A nanobody against an alkylhydroperoxidase

The target is an alkylhydroperoxidase, or possibly one domain of it: MYLKTVSDDEATGELAEVYEAERSDMGAVMNATRSLSARPDLAAPVEALLHQLRDGFSLGLEAFRMITLVVAKNVPSSYCSHVYFRGLSRFTGREKALAIQKDHRSAGLSEREVAMLDYAEQIAVDASRIDETHIERLRGVGFSDLEIADIAYAASFRSFLSRYFDAVGATAEPEFLDADEAVRATLSVGKA

The binder starts as this nanobody: QVQLQESGGGLVQAGGSLRLSCAASGTDIGGSRPGWYRQAPGKEREFVAAIGILGGTKYADSVKGRFTISRDNAKNTVYLQMNSLKPEDTAVYYCAVKESRWFSSPRPIYWGQGTQVTVSS

Here is the predicted structure of the unmutated complex.
Amino acid sequence: MYLKTVSDDEATGELAEVYEAERSDMGAVMNATRSLSARPDLAAPVEALLHQLRDGFSLGLEAFRMITLVVAKNVPSSYCSHVYFRGLSRFTGREKALAIQKDHRSAGLSEREVAMLDYAEQIAVDASRIDETHIERLRGVGFSDLEIADIAYAASFRSFLSRYFDAVGATAEPEFLDADEAVRATLSVGKA
Amino acid sequence: QVQLQESGGGLVQAGGSLRLSCAASGTDIGGSRPGWYRQAPGKEREFVAAIGILGGTKYADSVKGRFTISRDNAKNTVYLQMNSLKPEDTAVYYCAVKESRWFSSPRPIYWGQGTQVTVSS
Repeated sequence: MYLKTVSDDEATGELAEVYEAERSDMGAVMNATRSLSARPDLAAPVEALLHQLRDGFSLGLEAFRMITLVVAKNVPSSYCSHVYFRGLSRFTGREKALAIQKDHRSAGLSEREVAMLDYAEQIAVDASRIDETHIERLRGVGFSDLEIADIAYAASFRSFLSRYFDAVGATAEPEFLDADEAVRATLSVGKA
Repeated sequence: QVQLQESGGGLVQAGGSLRLSCAASGTDIGGSRPGWYRQAPGKEREFVAAIGILGGTKYADSVKGRFTISRDNAKNTVYLQMNSLKPEDTAVYYCAVKESRWFSSPRPIYWGQGTQVTVSS
């Protein structure tokens, strides 16, 4: 962590509520969450947006995790890649999650899923290249405008988080690192 | 399908020790918040201990310093080491797993069938 953050003992108000909720859920405050406290008044709104987006995601949590992992690769973010590889693995298993991370076009996904992840990838790499043909492709495989908006929100918000965490020096906790060295190396797509 | 299988219960004299185990299948305990609860006859089920993904532990006041929760993620198993047992610790002990919001939504709680611990005076 490059910046001063608020410790557990120093946290008050909404920040203390965020910290307590995360300790209750995770057993400690994540480095990513602590990094948000470098600007203390923004930690709770950022966490609330993440929870609202994820919990109400129109395409379900598995799709949310696929988007998150693909975006993390392409920002790039090692931290988010390590964390969300584990998140996606609970839905797909480790082998398929790794295949998606390596190349989502060759991981046995449906045409609809590939279109979603192509769009998310483009948002992470350079959203200025998106035009109506990208939207037409998504509609052509059955996405509604609400669903497309959700994909765009998920990809853009992950890009925001991933960039912020690296910008302020948040690093993955050892508990998120895979036991297999080859998998850890694959997921270390950016900062160590 | 999530299944939780407790073992290690039994009869023990006051001051003795037991180690409970809970083997999980259908979920990864390394991505969840496993814990132990207990229910004595005629009482409500109460929290005993839990361990989070990041290794932080929480204990009921009645067991702090005597009980230790741990886990082995490679074996997908959570343990409860119970030392200095008292007759008041007599209960059915349940393994429970709460899914973390990082890995699951909704976040149900899964329960084992329980294992009896009886502490004689």

The target's site is mostly helical, with a loop running from Gly27 to Met30. It offers nonpolar side chains, including Met26, Val83 and Phe176, among charged ones such as Asp25, Arg86 and Arg90. All three of the nanobody's CDR loops reach it. Residues are numbered sequentially along each chain, with no antibody scheme. Every structure and change in binding here is a computer prediction, with nothing measured. Each mutant is made from the best design so far, the incumbent, and compared with it.

What happens with Gly56Ser in CDR2 plus Glu99Pro and Phe103Tyr in CDR3? The mutant comes out far behind in the prediction, with no reliable pose. Gly56 had a backbone hydrogen bond to target Gly27, Glu99 a salt bridge to target Arg90, and Phe103 lay against target Arg86, Gly87, Arg90 and Phe176. Proline cannot keep that salt bridge, but the blame cannot be assigned to any one substitution.

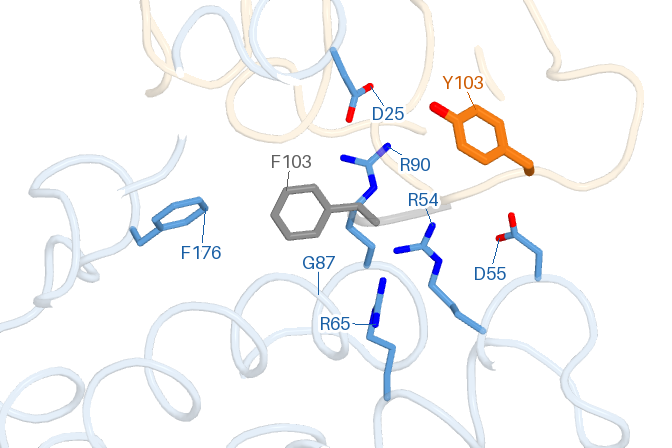
Phe103Tyr laid onto the earlier pose near target Gly87, Arg90 and Phe176, with the old side chain gray, the new one orange and target residues blue. Only one of the repeated predictions is pictured each time, with dashes for its possible hydrogen bonds; only those that persist from model to model count as bonds in the text.

How does Leu54Thr fare in CDR2? It falls far behind in the prediction and finds no trustworthy placement. Leucine rested against target Met26, Ala28, Met30, Glu173, Glu175 and Phe176, with a backbone hydrogen bond to Met26. Threonine, shorter and more polar, probably cannot fill that space.

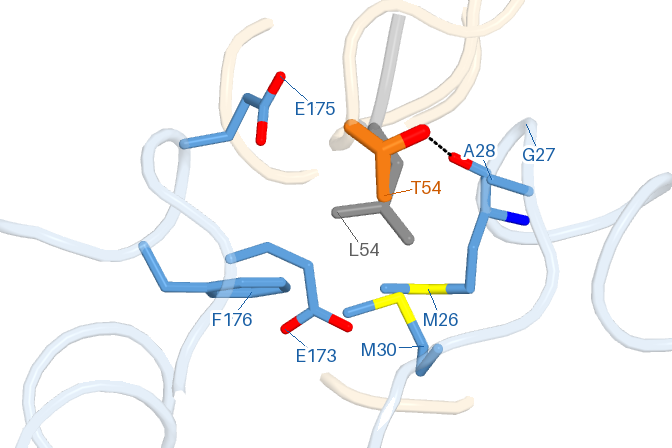
Leu54Thr with target Met26, Ala28, Met30 and Phe176.

What about Phe103Gly? The prediction puts it far behind, without a dependable pose. Glycine removes the ring that covered target Gly87 and met Arg86, Arg90 and Phe176, presumably leaving a gap and a looser CDR3.

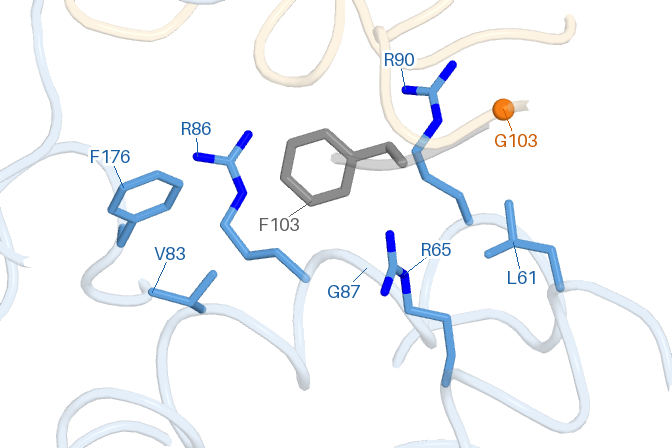
Phe103Gly laid onto the earlier pose, with target Arg86, Gly87, Arg90 and Phe176.

Where does Arg33Lys in CDR1 land, combined with Trp102Leu and Ser105Pro in CDR3? This mutant comes out ahead in the prediction and becomes the incumbent. Lys33 keeps the hydrogen bond to target Ser24's backbone but sheds arginine's packing. Leu102 still meets target Met26, Met30 and Tyr84, trading Val83 for Phe176. Pro105 settles against target Leu61, which serine only grazed. Better nonpolar fit may outweigh the loss of binder Arg107's salt bridge to target Asp25 and Arg101's contact with target His51, though no substitution can be credited alone.

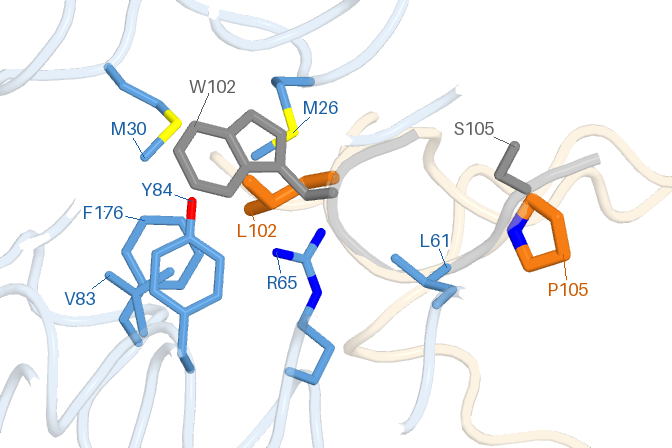
Trp102Leu and Ser105Pro with target Met26, Met30, Leu61, Tyr84 and Phe176.

And Phe103Ser, on this new incumbent? It ends up far behind in the prediction, its pose uncertain. The ring now also reached target Val83, and a small polar side chain seems no better a replacement than glycine.

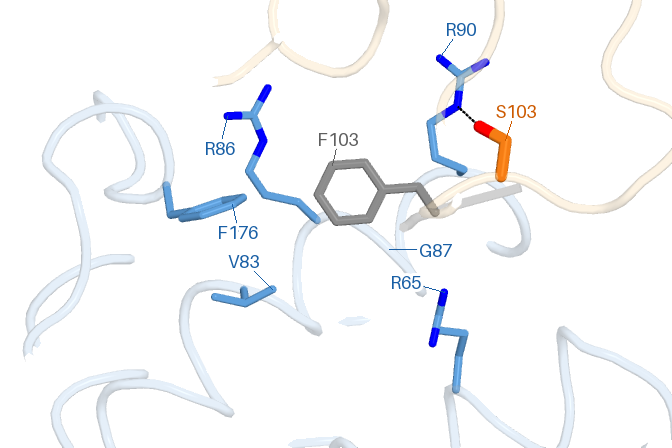
Phe103Ser with target Val83, Arg86, Gly87, Arg90 and Phe176.

What comes of Gly30Arg in CDR1 together with Leu54Tyr and Leu102Val? The trio lands far behind in the prediction, with no credible pose. Gly30's backbone had bonded to target Arg86, so arginine there might meet repulsion. Both leucines lay against target Met26 and Met30, where tyrosine may be too bulky and valine too short. These effects cannot be separated.

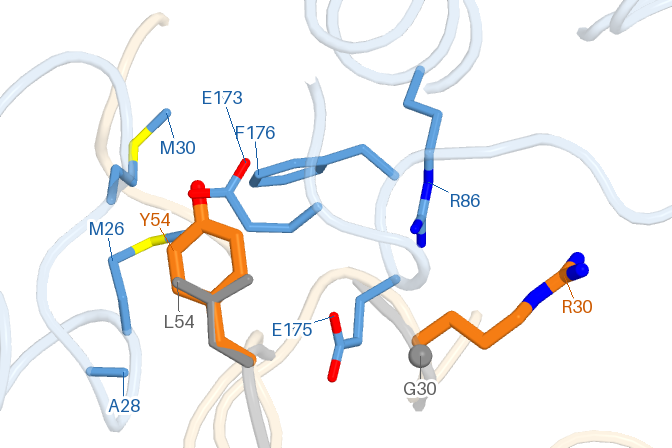
Leu54Tyr and Gly30Arg laid onto the earlier pose, with target Met26, Met30, Arg86 and Phe176.

How does Ile53Tyr do in CDR2? It comes out behind in the prediction. Tyrosine keeps isoleucine's contacts with target Met26, adds packing on Glu175 and Phe176, and hydrogen-bonds to Arg86 and Glu175's backbone. However, binder Gly30 and Gly31 lose their backbone bonds to target Arg86 and Arg90, so the gains may come at CDR1's expense.

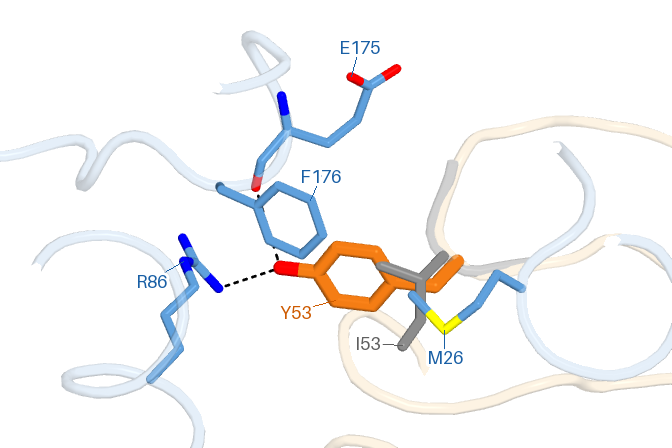
Ile53Tyr with target Met26, Arg86, Glu175 and Phe176.

What of Gly52Tyr, one position earlier? The prediction places it ahead, and it takes over as incumbent. Glycine hardly reached target Met26 and Gly27, whereas the ring lies against both, apparently filling unused space. Binder Arg101 regains target His51, and Phe103 reaches target Tyr84. The gain comes despite binder Gly31, Ile53 and Gly56 losing backbone hydrogen bonds.

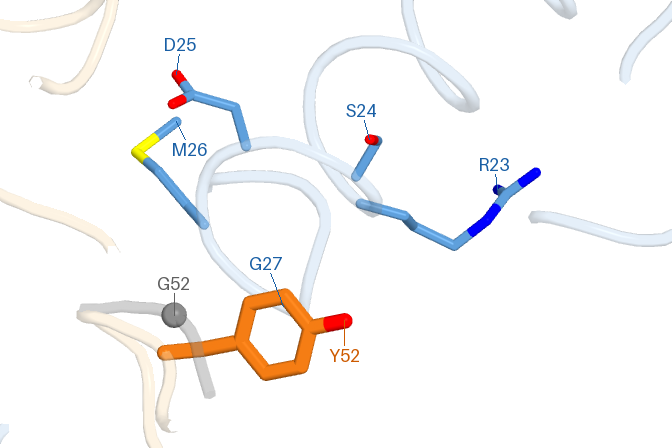
Gly52Tyr with target Asp25, Met26 and Gly27.

Does Gly30Tyr change the standing? It finishes about level in the prediction, so the incumbent stays. In place of glycine's backbone bond to target Arg86, tyrosine packs and hydrogen-bonds there and also bonds to target Glu175's backbone. The contacts do not explain why this brings no advantage.

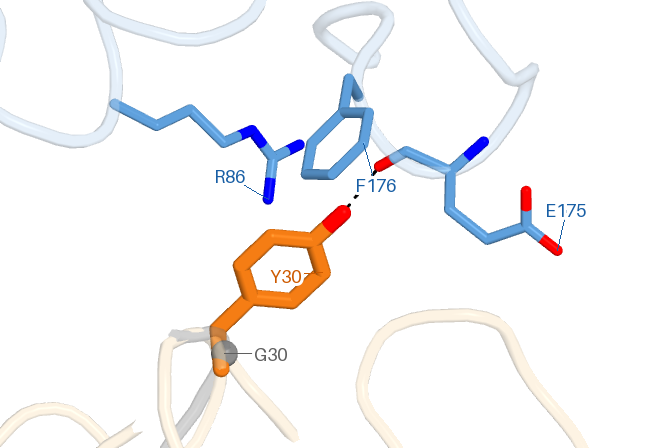
Gly30Tyr with target Arg86, Glu175 and Phe176.

What does Ser100Gly do in CDR3? It drops far behind in the prediction. Serine's hydrogen bond to target Asp25 disappears, as does binder Ser104's backbone bond to target Arg54, although Phe103 picks up target Phe176. The hydroxyl probably helps hold the loop in position.

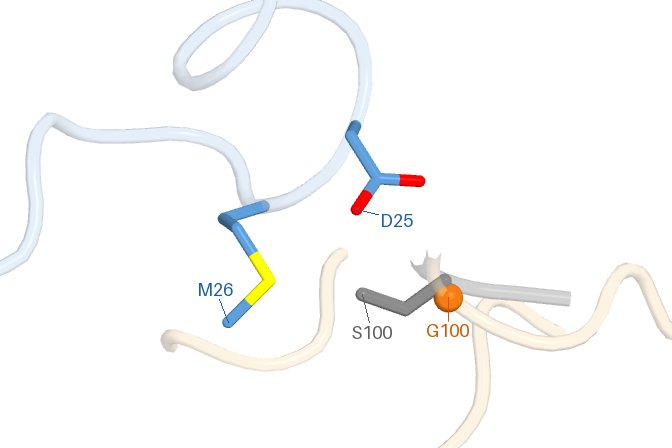
Ser100Gly with target Asp25 and Met26.

And Ser100Arg at the same spot? This too is far behind in the prediction, and no convincing pose emerges. Arginine could in principle pair with target Asp25, but it may be too long for the space where serine bonded. The position seems to need something both small and polar.

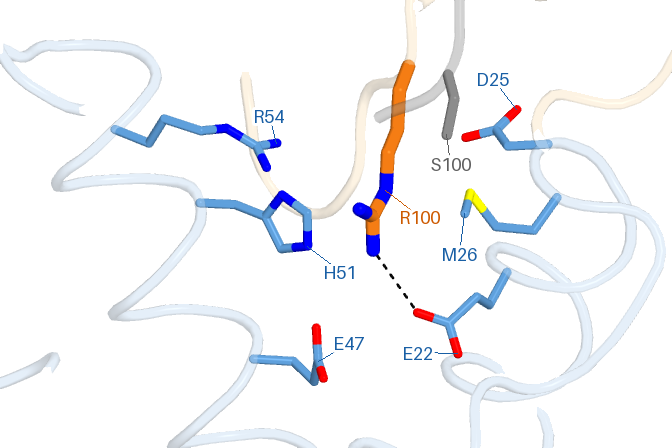
Ser100Arg with target Asp25, Met26, His51 and Arg54.

Where does Tyr52Val leave the design? Far behind in the prediction. Valine touches target Gly27 but loses Met26, and binder Ser104 lets go of target Arg54. Backbone bonds gained by binder Ile53 and Gly55 do not compensate, suggesting that the ring's reach to Met26 matters.

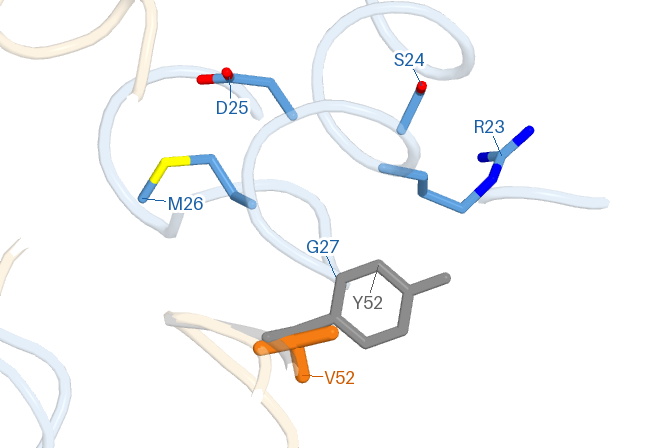
Tyr52Val with target Asp25, Met26 and Gly27.

How about Phe103Trp? Mutant and incumbent come out roughly even in the prediction, and the incumbent remains. Tryptophan keeps target Val83, Arg86 and Gly87, adding Phe176 and a backbone bond to Arg65. Both it and binder Leu102 lose target Tyr84, so gains and losses may cancel.

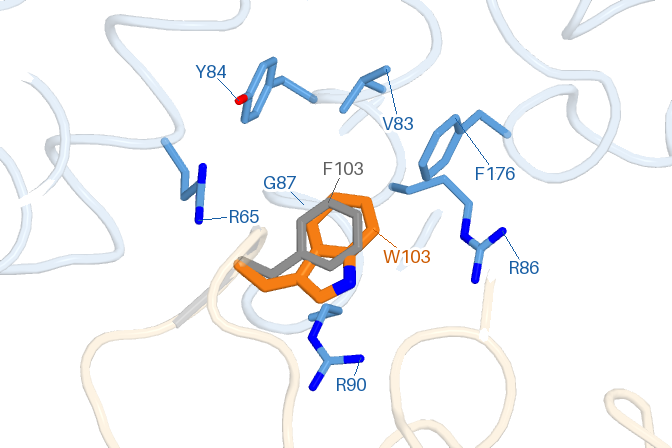
Phe103Trp with target Arg65, Val83, Tyr84, Arg86 and Phe176.

What follows from Pro105Gly? The mutant slips behind in the prediction. Glycine exchanges packing on target Leu61 for a backbone bond to Asp55, while binder Lys33, Leu102 and Ser104 lose contacts with target Ser24, Tyr84 and Arg54, respectively. Proline's rigidity may have been steadying the loop.

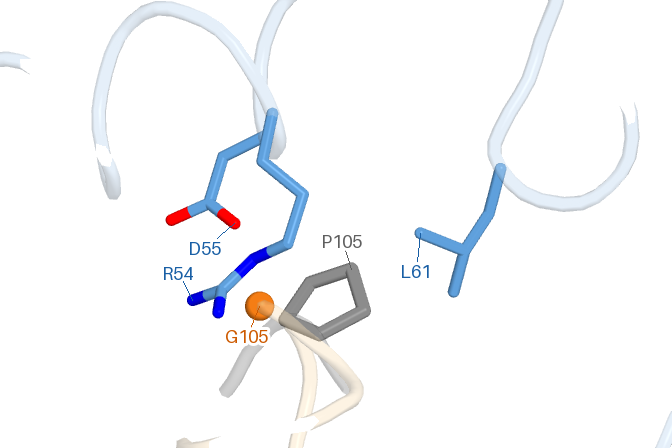
Pro105Gly with target Arg54, Asp55 and Leu61.

What does Phe103Tyr do on its own? It comes out ahead in the prediction and is the new incumbent. The ring keeps target Val83, Tyr84, Arg86 and Gly87, and the residue adds a hydrogen bond to Val83's backbone and another from its own backbone to target Arg65. Binder Gly30 loses its bond to target Arg86. The hydroxyl seems to add anchoring without spoiling the fit. This substitution was also in the first mutant, so a losing combination need not condemn each member.

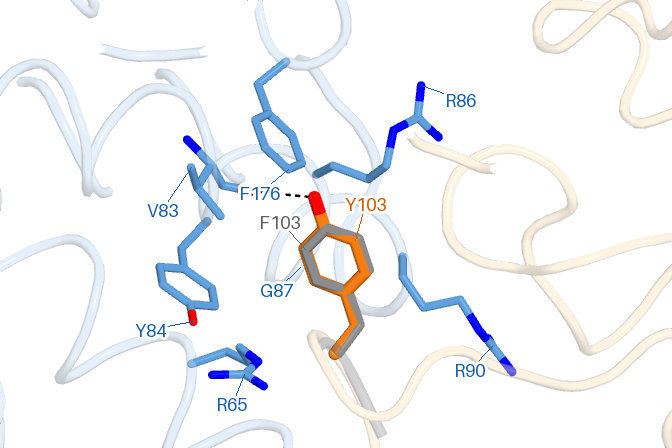
Phe103Tyr with target Arg65, Val83, Tyr84, Arg86 and Gly87.

And Asp28Glu in CDR1, joined by Tyr103Asp and Pro105Ile? Together they fall far behind in the prediction. Glu28 loses aspartate's salt bridge to target Arg86 and merely brushes Arg94. Asp103 pairs with target Arg90 and touches Leu61 but gives up the ring's contacts. Ile105 makes no lasting contact where proline met target Asp55 and Leu61. Any of these losses could contribute.

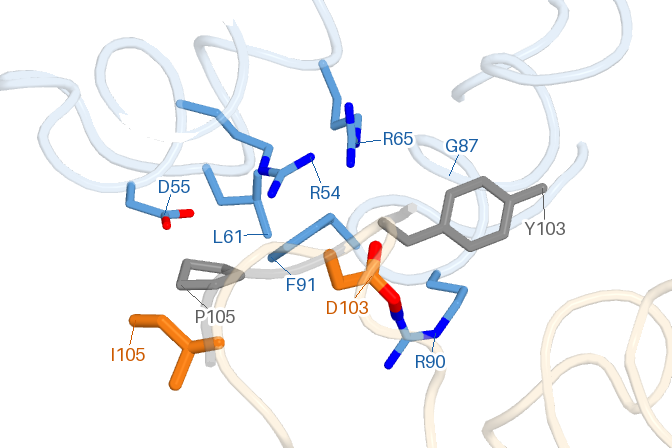
Tyr103Asp and Pro105Ile with target Asp55, Leu61, Gly87 and Arg90.

The best design overall carries Arg33Lys, Gly52Tyr, Trp102Leu, Phe103Tyr and Ser105Pro. It comes out far ahead of the start in the prediction, with a confidently modelled interface, though whether it really binds is unknown.

Its sequence is: QVQLQESGGGLVQAGGSLRLSCAASGTDIGGSKPGWYRQAPGKEREFVAAIYILGGTKYADSVKGRFTISRDNAKNTVYLQMNSLKPEDTAVYYCAVKESRLYSPPRPIYWGQGTQVTVSS

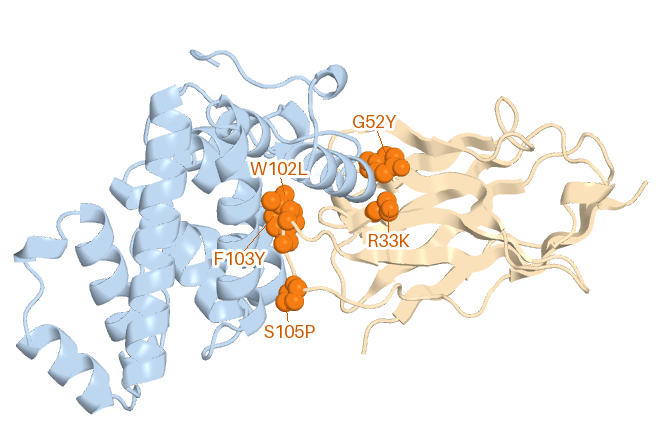
The final complex, with the target pale blue, the binder pale orange and side chains that differ from the start as orange spheres.

So what does this target want? The predictions favor close packing around its Met26, supplied by an aromatic ring at binder position 52, isoleucine at 53 and leucines at 54 and 102, although Leu102 arrived only in combination. At binder 103 they favor an aromatic ring against target Val83 to Gly87, with tyrosine doing best. They favor a small hydrogen-bonding serine at 100 for target Asp25, and a rigid proline at 105 against target Leu61. The best design also retains the acidic Asp28 and Glu99 opposite target Arg86 and Arg90, and Arg101 by target His51 and Asp55, though none was tested alone.

The predictions go against small side chains at binder 103, valine at 52, threonine at 54, glycine or arginine at 100, and glycine at 105. Nor do they reward extra contacts for their own sake: tyrosine reaches more of the target from positions 30 and 53, yet neither mutant comes out ahead.